# Lecture Notes: Designing a Minibinder Against Shewanella 3-Hydroxyacyl-ACP Dehydratase

The target was 3-hydroxyacyl-ACP dehydratase from Shewanella, and the starting binder, a 69-residue minibinder, served as the first reference.

Target sequence: MTVNKLPRVISAQIQDNTAIVELFVGEDIEYFKGHFDGHPLLPGVVQLDWVLHFFKAHLINDFQFKGCDVIKYQQPILPNMQVTLTMVWKSERSKLEFKYSSASGNHASGKIKVLPHEL

Starting binder sequence: DDKKKRKVILKVFEKIAKKSLGDEYKKYIGAPGLEDEDMSLEEFIRNLIMFLGPENSKELIKFIKKFLQ

Predicted starting complex, target first:
Amino acid sequence: MTVNKLPRVISAQIQDNTAIVELFVGEDIEYFKGHFDGHPLLPGVVQLDWVLHFFKAHLINDFQFKGCDVIKYQQPILPNMQVTLTMVWKSERSKLEFKYSSASGNHASGKIKVLPHEL
Amino acid sequence: DDKKKRKVILKVFEKIAKKSLGDEYKKYIGAPGLEDEDMSLEEFIRNLIMFLGPENSKELIKFIKKFLQ
């Protein structure tokens, strides 16, 4: 039923306010199909959507997205890559810090401003 | 100067993002990271292109090449 809009989760380790998620970015993901024949890459907006998805799944399940601070895309995420998504929730500053990395180095990083819907 | 160039490029980016992504684009536009002054003009442009992806950035790249030549 679900269209391939998400990567396959190889593993997830959650410890306090840190989530480390190993992902396989399959070539069959919807964002790679139908529009590119040359050099497909994962759009940055999709990378951010995945951060919010896994943040909701593993750390804070109810929040308001308030924007992004310093976001940098160092190198593209390509089909059939295995990448590590590291997320650190900084509750005192209401910021989610994230990094995508792989054996070839850093792919993207940034800080996302979120407000949990609190008690 | 670079501030004026960034503002023009950002305006074009916002029009393209709205067309490509619909109303969801607004939650990502205006983020300090996309307009960080410590970021070089080249890095700023690369971040916008990477954000949209190769298909949605074709029009933006075409504009930027003309605008900066």

Every structure and every outcome below was computed; none was measured in an assay.

## Arginine 46 to glutamine

Arg46 sat on the binder's third helix, where its side chain hydrogen-bonded to the backbone of the target's Tyr73. The candidate carried one change, arginine 46 to glutamine. It was predicted to leave binding to the target unchanged, so the reference stayed as it was.

In the model, Gln46 held no lasting contact with the target. Two neighbors also lost contacts: Glu43 its salt bridge with the target's Lys72, and Phe51 its packing against Leu48. Since the ranking held, none of these contacts appeared essential.

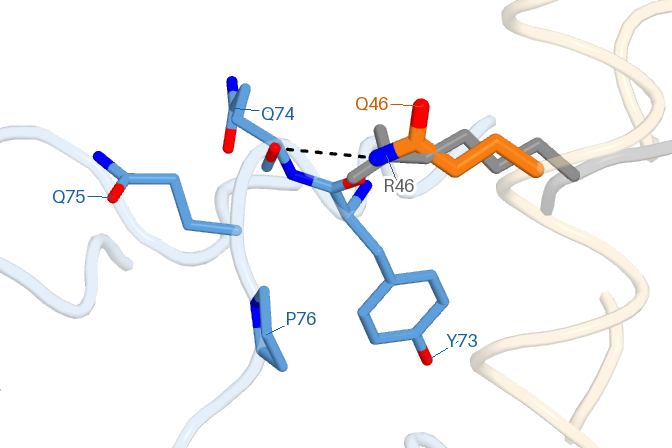
Arginine 46 to glutamine in close-up, with the old side chain in gray, the new one in orange and the target's Tyr73, Gln74, Gln75 and Pro76 in blue. These views use one predicted model apiece and draw its polar contacts as dashes; the text follows the consensus of the predictions, so the two can differ.

## Leucine 52 to threonine

Leu52, further along the same helix, only grazed the target's Pro43. The change was leucine 52 to threonine. The modeled complex suggested that it loosened binding to the target relative to the reference, which was therefore kept.

The new side chain could not be placed reliably, so its contacts could not be read. Threonine is smaller and more polar than leucine, which may have suited this spot less well, although so slight a contact does not explain the result by itself.

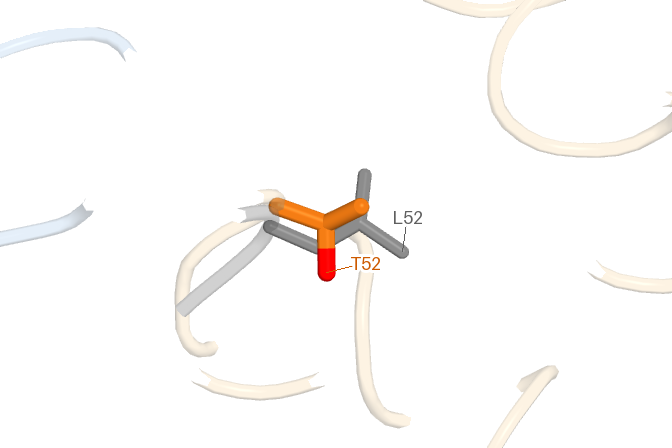
Close-up of leucine 52 to threonine, with no target residue near enough to be drawn.

## Lysine 27 to arginine

Lys27, on the second helix, lay against the target's Phe65. The change was lysine 27 to arginine. Probably, it left the binder binding the target just as tightly, and the reference did not move.

Arg27 rested on the same phenylalanine. Both side chains are long and positively charged, so the swap likely preserved what mattered here.

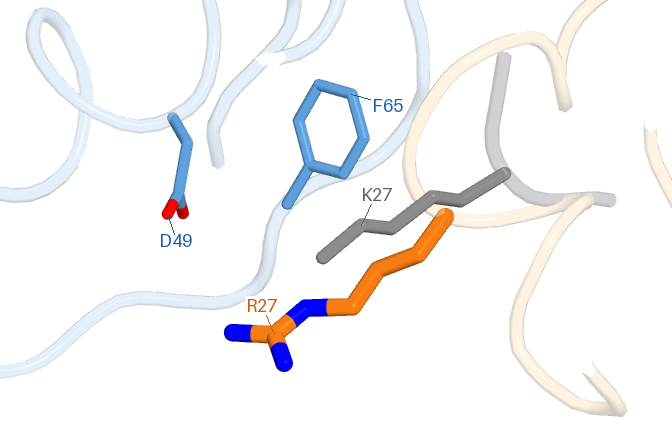
Close-up of lysine 27 to arginine, with the target's Asp49 and Phe65.

## Leucine 52 to glutamine

This candidate returned to Leu52 and its marginal contact with the target's Pro43, now with leucine 52 to glutamine. The change was predicted to weaken binding to the target, and the reference was retained.

Again the model gave no dependable position for the new residue. Glutamine is closer to leucine in size than threonine is, but it is polar too. The two results together hint that position 52 prefers a nonpolar side chain.

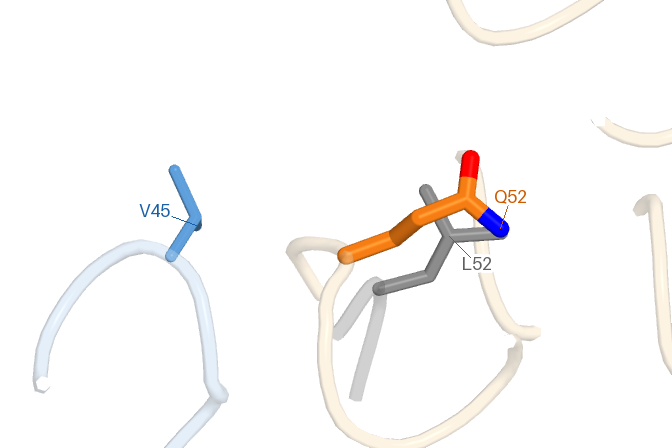
Close-up of leucine 52 to glutamine, with the target's Val45.

## Leucine 21 to isoleucine, arginine 46 to glycine, leucine 52 to methionine, glutamate 55 to phenylalanine

Four changes arrived together. In the reference, Leu21 packed against the target's Val45, Arg46 hydrogen-bonded to the backbone of Tyr73, Leu52 brushed Pro43, and Glu55 lay against His35 and Phe36. The modeled complex suggested that the set loosened binding to the target, and the reference stood.

None of the four new residues had a trustworthy placement. The set as a whole was unfavorable, but nothing here separates one change from another.

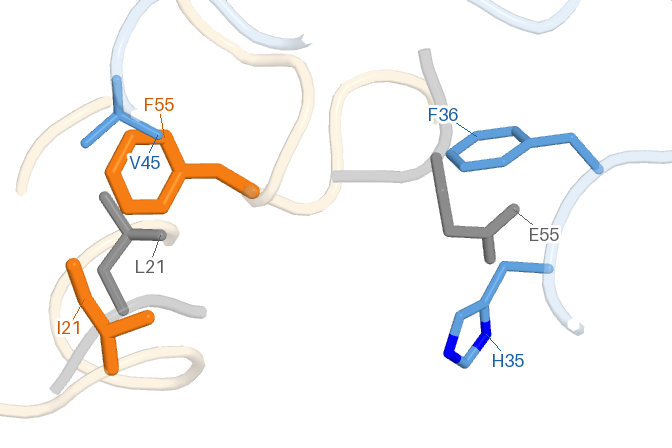
Close-up of glutamate 55 to phenylalanine and leucine 21 to isoleucine, with the variant laid onto the earlier design's pose beside the target's His35, Phe36 and Val45.

## Leucine 21 to threonine, tyrosine 28 to lysine, methionine 39 to tryptophan, asparagine 47 to tryptophan

Here Leu21 again gave up its place against the target's Val45. Tyr28 had packed on Val45, Leu48 and Phe65 while hydrogen-bonding to Asp49. Met39 had just reached Ile71, and the side chain of Asn47 had hydrogen-bonded to the backbone of Ile71 and Tyr73. Probably, the four changes left the binder binding the target less tightly, so the reference was unchanged.

The new contacts could not be read with confidence. Putting a charged lysine among Val45, Leu48 and Phe65 may have contributed, but the other three changes could have as well.

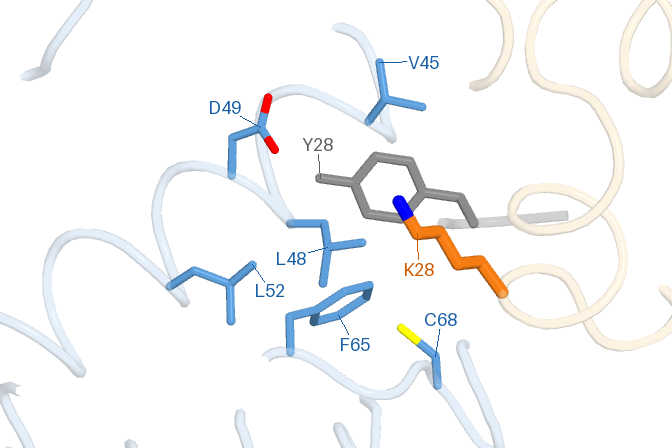
Close-up of tyrosine 28 to lysine, with the target's Val45, Leu48, Asp49, Leu52, Phe65 and Cys68.

## Proline 32 to tryptophan, asparagine 47 to leucine, proline 54 to glycine, glutamate 55 to glutamine

In the reference, Pro32 packed on the target's Asp69, Pro54 on Leu41, and Glu55 on His35 and Phe36, while Asn47 hydrogen-bonded to the backbone of Ile71 and Tyr73. Changing all four was predicted to weaken binding to the target. The reference remained in place.

No new side chain was positioned reliably. Leucine's side chain cannot form hydrogen bonds, so losing those of Asn47 is one plausible cause among several.

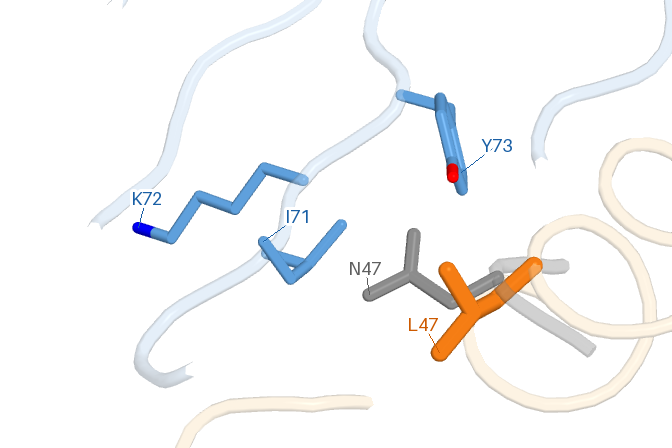
Close-up of asparagine 47 to leucine, with the target's Ile71, Lys72 and Tyr73.

## Alanine 31 to histidine, glutamate 43 to leucine, asparagine 47 to tyrosine, phenylalanine 51 to tyrosine

Ala31 had packed on the target's Cys68, Glu43 had formed a salt bridge with Lys72, and Asn47 had its usual hydrogen bonds to the target's backbone. Phe51 had packed on Val45 and Leu48, while its own backbone hydrogen-bonded to that of Gly44 and Val45. The modeled complex suggested that the four changes loosened binding to the target compared with the reference, which was kept.

The model did not settle where the new residues sat. Tyrosine adds a polar hydroxyl to the phenylalanine ring, which may have been unwelcome beside Val45 and Leu48, but this set cannot test that.

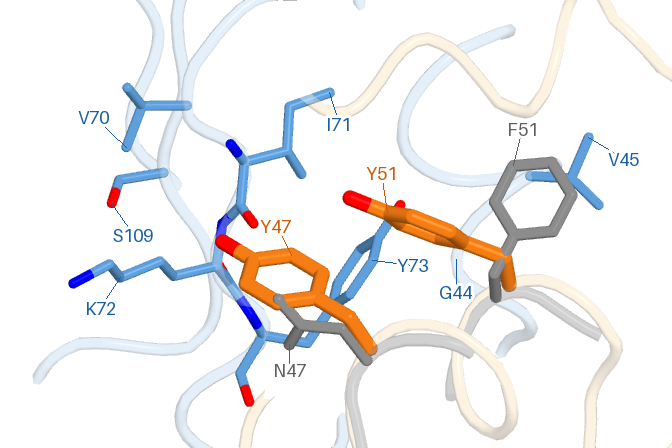
Close-up of asparagine 47 to tyrosine and phenylalanine 51 to tyrosine, with the variant laid onto the earlier design's pose beside the target's Gly44, Val45, Val70, Ile71, Lys72, Tyr73 and Ser109.

## Proline 32 to tyrosine, glutamate 43 to tryptophan, asparagine 47 to isoleucine, phenylalanine 51 to asparagine

This candidate revisited four contact positions: Pro32 against the target's Asp69, Glu43 paired with Lys72, Asn47 bonded to the backbone of Ile71 and Tyr73, and Phe51 packed on Val45 and Leu48. Probably, the changes left the binder binding the target less tightly, and the reference carried on.

Once more, the new contacts were too uncertain to interpret. Asparagine is small and polar where phenylalanine had been large and nonpolar, a likely but unproven contributor.

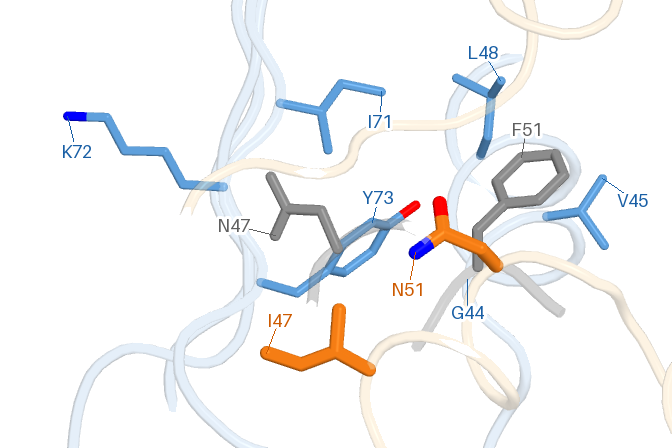
Close-up of phenylalanine 51 to asparagine and asparagine 47 to isoleucine, with the target's Gly44, Val45, Leu48, Ile71, Lys72 and Tyr73.

## Glycine 33 to serine, methionine 39 to isoleucine, leucine 52 to glutamine, glutamate 55 to asparagine

Gly33 had lightly touched the target's Cys68, Asp69 and Val70, Met39 had brushed Ile71, Leu52 had grazed Pro43, and Glu55 had packed on His35 and Phe36. Together the four changes were predicted to weaken binding to the target, leaving the reference as before.

The variant's side chains had no firm placement. Leucine 52 to glutamine had looked unfavorable alone, so it may account for some or all of this result; the other three remain unjudged.

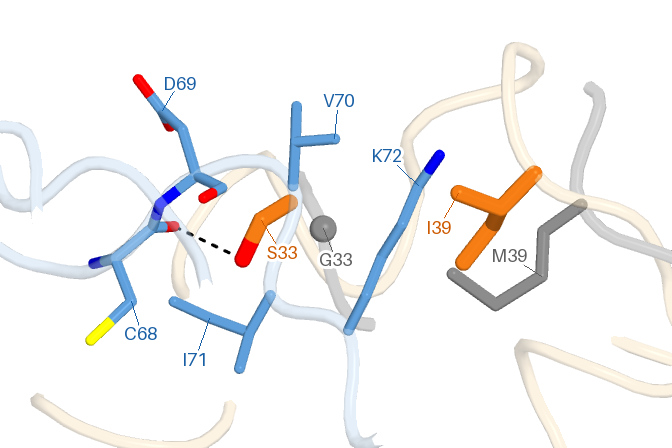
Close-up of glycine 33 to serine and methionine 39 to isoleucine, with the target's Cys68, Asp69, Val70, Ile71 and Lys72.

## Tyrosine 25 to histidine

Tyr25, on the second helix, had no lasting contact with the target. The single change was tyrosine 25 to histidine. The modeled complex suggested that it tightened binding to the target by a large margin, and this candidate became the new reference.

His25 packed on the target's Tyr31, Val45 and Asp49. Nearby, Glu24 gained a salt bridge with Lys5, and Tyr28 added contacts with Asp49 and Leu52. Glu43 lost its salt bridge with Lys72, and Phe51 its packing on Leu48. Histidine is smaller than tyrosine yet still aromatic and polar, which may have let it fit among this mixed group of residues.

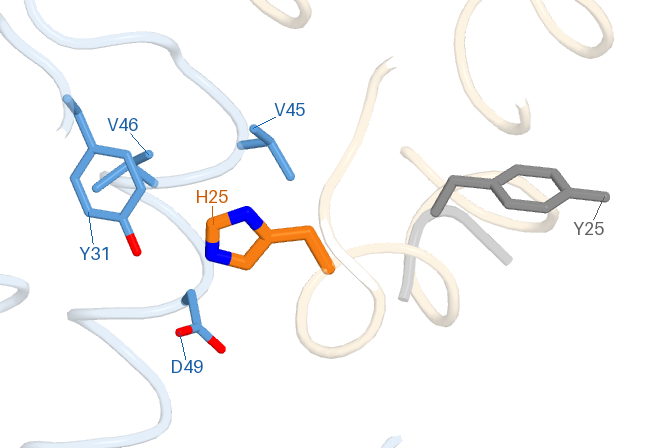
Close-up of tyrosine 25 to histidine, with the old binder laid onto the new pose beside the target's Tyr31, Val45, Val46 and Asp49.

## Glutamate 24 to serine, glycine 53 to leucine, proline 54 to tyrosine, glutamate 55 to arginine

In the new reference, Glu24 formed its salt bridge with the target's Lys5, Gly53 grazed Leu41 and Pro43, Pro54 packed on Leu41, and Glu55 barely reached His35. Probably, the four changes left the binder binding the target far less tightly. The histidine 25 design stayed the reference.

The new residues could not be located with confidence. Serine carries no charge to pair with Lys5, which may have been part of the cost, but the drop belongs to the whole set.

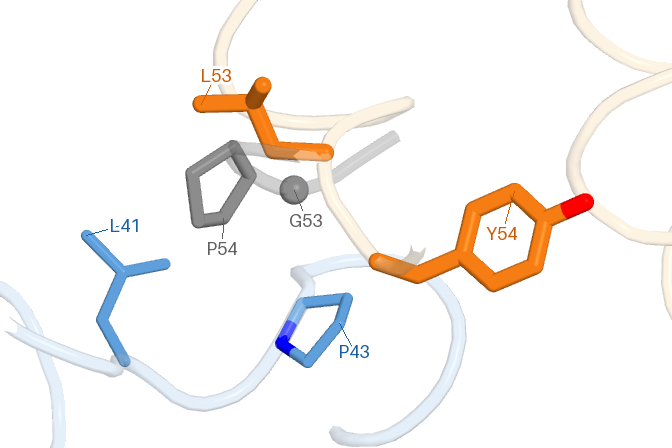
Close-up of proline 54 to tyrosine and glycine 53 to leucine, with the variant laid onto the earlier design's pose beside the target's Leu41 and Pro43.

## Glycine 22 to proline, alanine 31 to lysine, methionine 39 to phenylalanine, arginine 46 to lysine

Gly22 had no steady contact. Ala31 packed on the target's Gly67, and its backbone hydrogen-bonded to that of Cys68. Met39 skimmed Val70, and Arg46 now only skimmed Tyr73. Together the changes were predicted to strengthen binding to the target, and the candidate became the reference.

Pro22 still touched nothing, and Lys31 kept both contacts of Ala31. Phe39 packed on Val70 and Lys72, the side chain of Lys46 hydrogen-bonded to the backbone of Gln74, and the binder's Leu34 gained contact with Tyr73. The larger, aromatic Phe39 may have helped by covering more of the target, but the gain cannot be divided among the four.

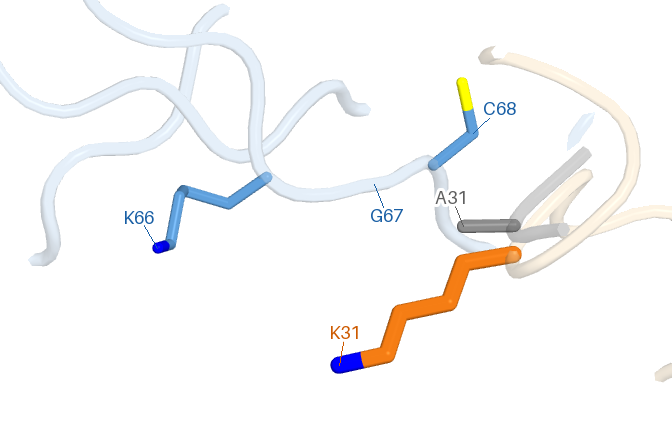
Close-up of alanine 31 to lysine, with the target's Lys66, Gly67 and Cys68.

## Glycine 30 to aspartate

Gly30 lay in the loop after the second helix, without steady contact. The change was glycine 30 to aspartate. The modeled complex suggested that it tightened binding to the target, and it too was carried forward as the reference.

Asp30 itself touched nothing. Elsewhere, the backbone of Gly33 gained a hydrogen bond with that of Cys68, and Phe51 regained Leu48, while Lys31 lost Gly67 and Leu34 lost Tyr73. These mixed shifts do not clearly explain the improvement.

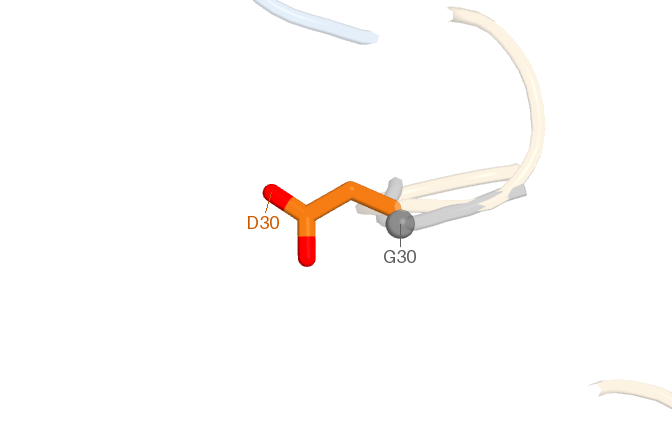
Close-up of glycine 30 to aspartate, with no target residue near enough to be drawn.

## Valine 12 to glutamate

Val12, on the first helix, made no steady contact with the target. Valine 12 to glutamate probably left the binder binding the target just as tightly, and the reference was not replaced.

Glu12 made no contact either. Glu43 regained its salt bridge with Lys72 and Glu55 packed on His35, yet the ranking did not rise: extra contacts in a model need not mean a better prediction.

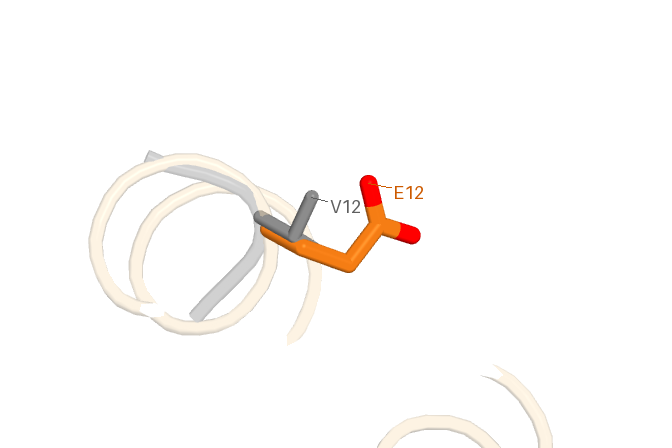
Close-up of valine 12 to glutamate, with no target residue near enough to be drawn.

## Aspartate 36 to serine

Asp36, in the loop before the third helix, just touched the target's Val70. Aspartate 36 to serine was predicted to leave binding to the target unchanged. The reference stayed.

Ser36 lost even that faint contact, which suggests that neither the charge nor the touch counted for much.

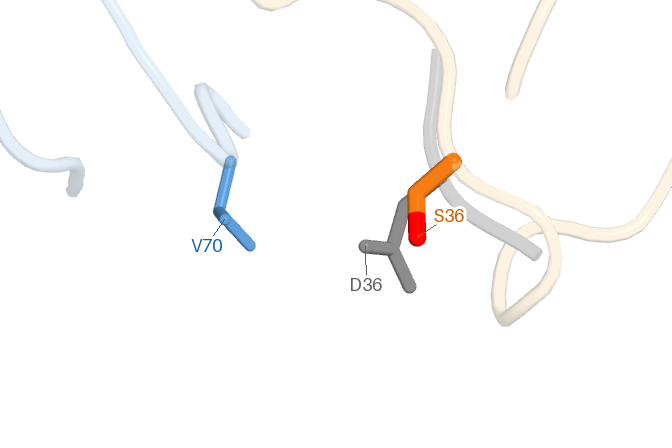
Close-up of aspartate 36 to serine, with the target's Val70.

## Serine 20 to tyrosine

Ser20, at the end of the first helix, was not in steady contact with the target. The modeled complex suggested that serine 20 to tyrosine did not change binding to the target, and the reference was kept.

Tyr20 found no partner on the target either, in keeping with the flat result: a large aromatic residue offers little direct benefit where it meets nothing.

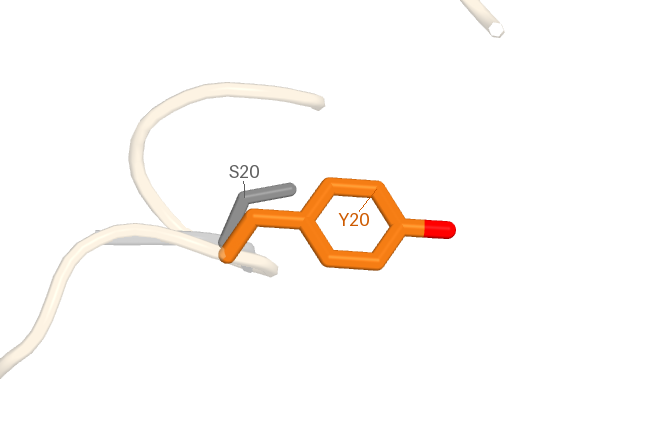
Close-up of serine 20 to tyrosine, with no target residue near enough to be drawn.

## Proline 32 to glycine, asparagine 47 to leucine, methionine 50 to tyrosine, glutamate 55 to aspartate

Pro32 now grazed the target's Cys68 and Ile71, and Asn47 hydrogen-bonded to the backbone of Ile71 and Tyr73. Met50 packed on Tyr73 and Pro76 while its backbone bonded to that of Gly44, and Glu55 barely met His35. Probably, the four changes left the binder binding the target less tightly, so the reference held.

This time the new contacts were readable. Tyr50 kept the backbone bond and added Leu41, Gly44 and a hydrogen bond to the target's Gln47, while Asp55 hydrogen-bonded to His35. But Leu47 merely packed on Tyr73, and Gly33 lost its backbone hydrogen bonds with Cys68, Val70 and Ile71. Those lost polar links may have outweighed the gains.

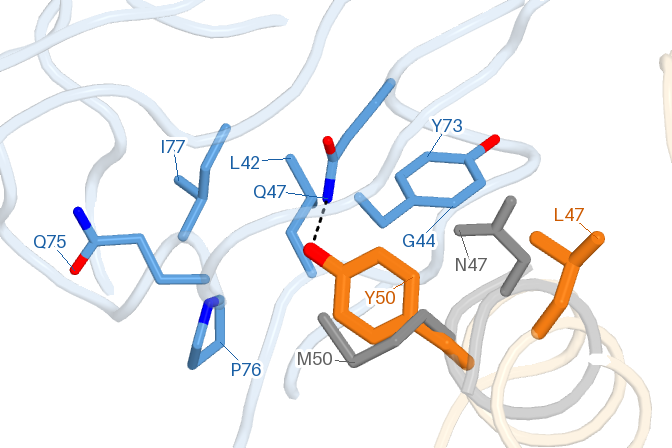
Close-up of methionine 50 to tyrosine and asparagine 47 to leucine, with the target's Leu42, Gly44, Gln47, Tyr73, Gln75, Pro76 and Ile77.

## The overall best

The best design was the one completed by glycine 30 to aspartate. It also carried histidine 25, proline 22, lysine 31, phenylalanine 39 and lysine 46, and its predicted binding was far better than that of the starting binder.

Final binder sequence: DDKKKRKVILKVFEKIAKKSLPDEHKKYIDKPGLEDEDFSLEEFIKNLIMFLGPENSKELIKFIKKFLQ

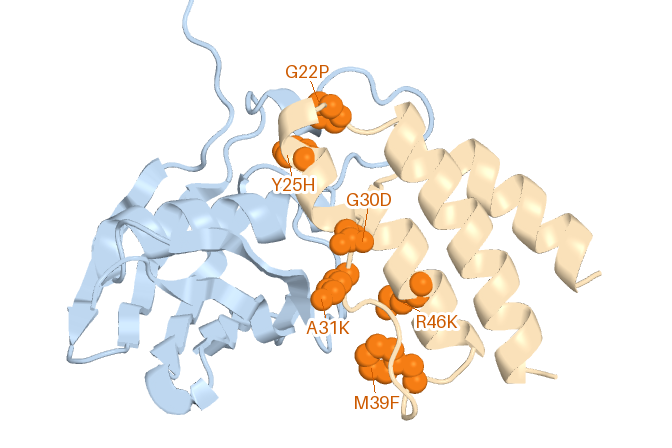
The whole final complex, with the target in pale blue, the binder in pale orange and the side chains that differ from the start as orange spheres.

## What this target wants from a binder

The predictions favor a second helix that meets the target with mixed chemistry. Histidine at 25 had the clearest support, as a single change with a large predicted gain. Around it, Glu24 paired with the target's Lys5, and Tyr28 combined packing with a hydrogen bond to Asp49. Position 27 accepted either long, positively charged side chain.

On the third helix, the predictions favor nonpolar residues at 50, 51 and 52, facing or near the target's Gly44, Val45, Leu48 and Pro76. Only position 52 was tested alone, where two polar replacements both looked worse. Asn47 deserves to be kept for its hydrogen bonds to the backbone of Ile71 and Tyr73: every set that replaced it was predicted to be weaker, though always alongside other changes. Position 46 was tolerant, since glutamine was neutral and lysine belonged to a favorable set.

In the connecting loop, the backbone of residues 31 and 33 followed the target's strand around Cys68 to Ile71, and phenylalanine at 39 added packing on Val70 and Lys72. Aspartate at 30 was favored for reasons the contacts leave open.

The predictions advise against polar residues at 52 and, more tentatively, against disturbing Leu21, Pro32, Pro54 or Glu55, whose replacements appeared only in unfavorable sets. The salt bridge from Glu43 to Lys72 came and went without tracking the ranking, so it seems a poor thing to optimize for. Positions 12, 20 and 36 were neutral in the single changes tried, leaving some freedom there for other design needs.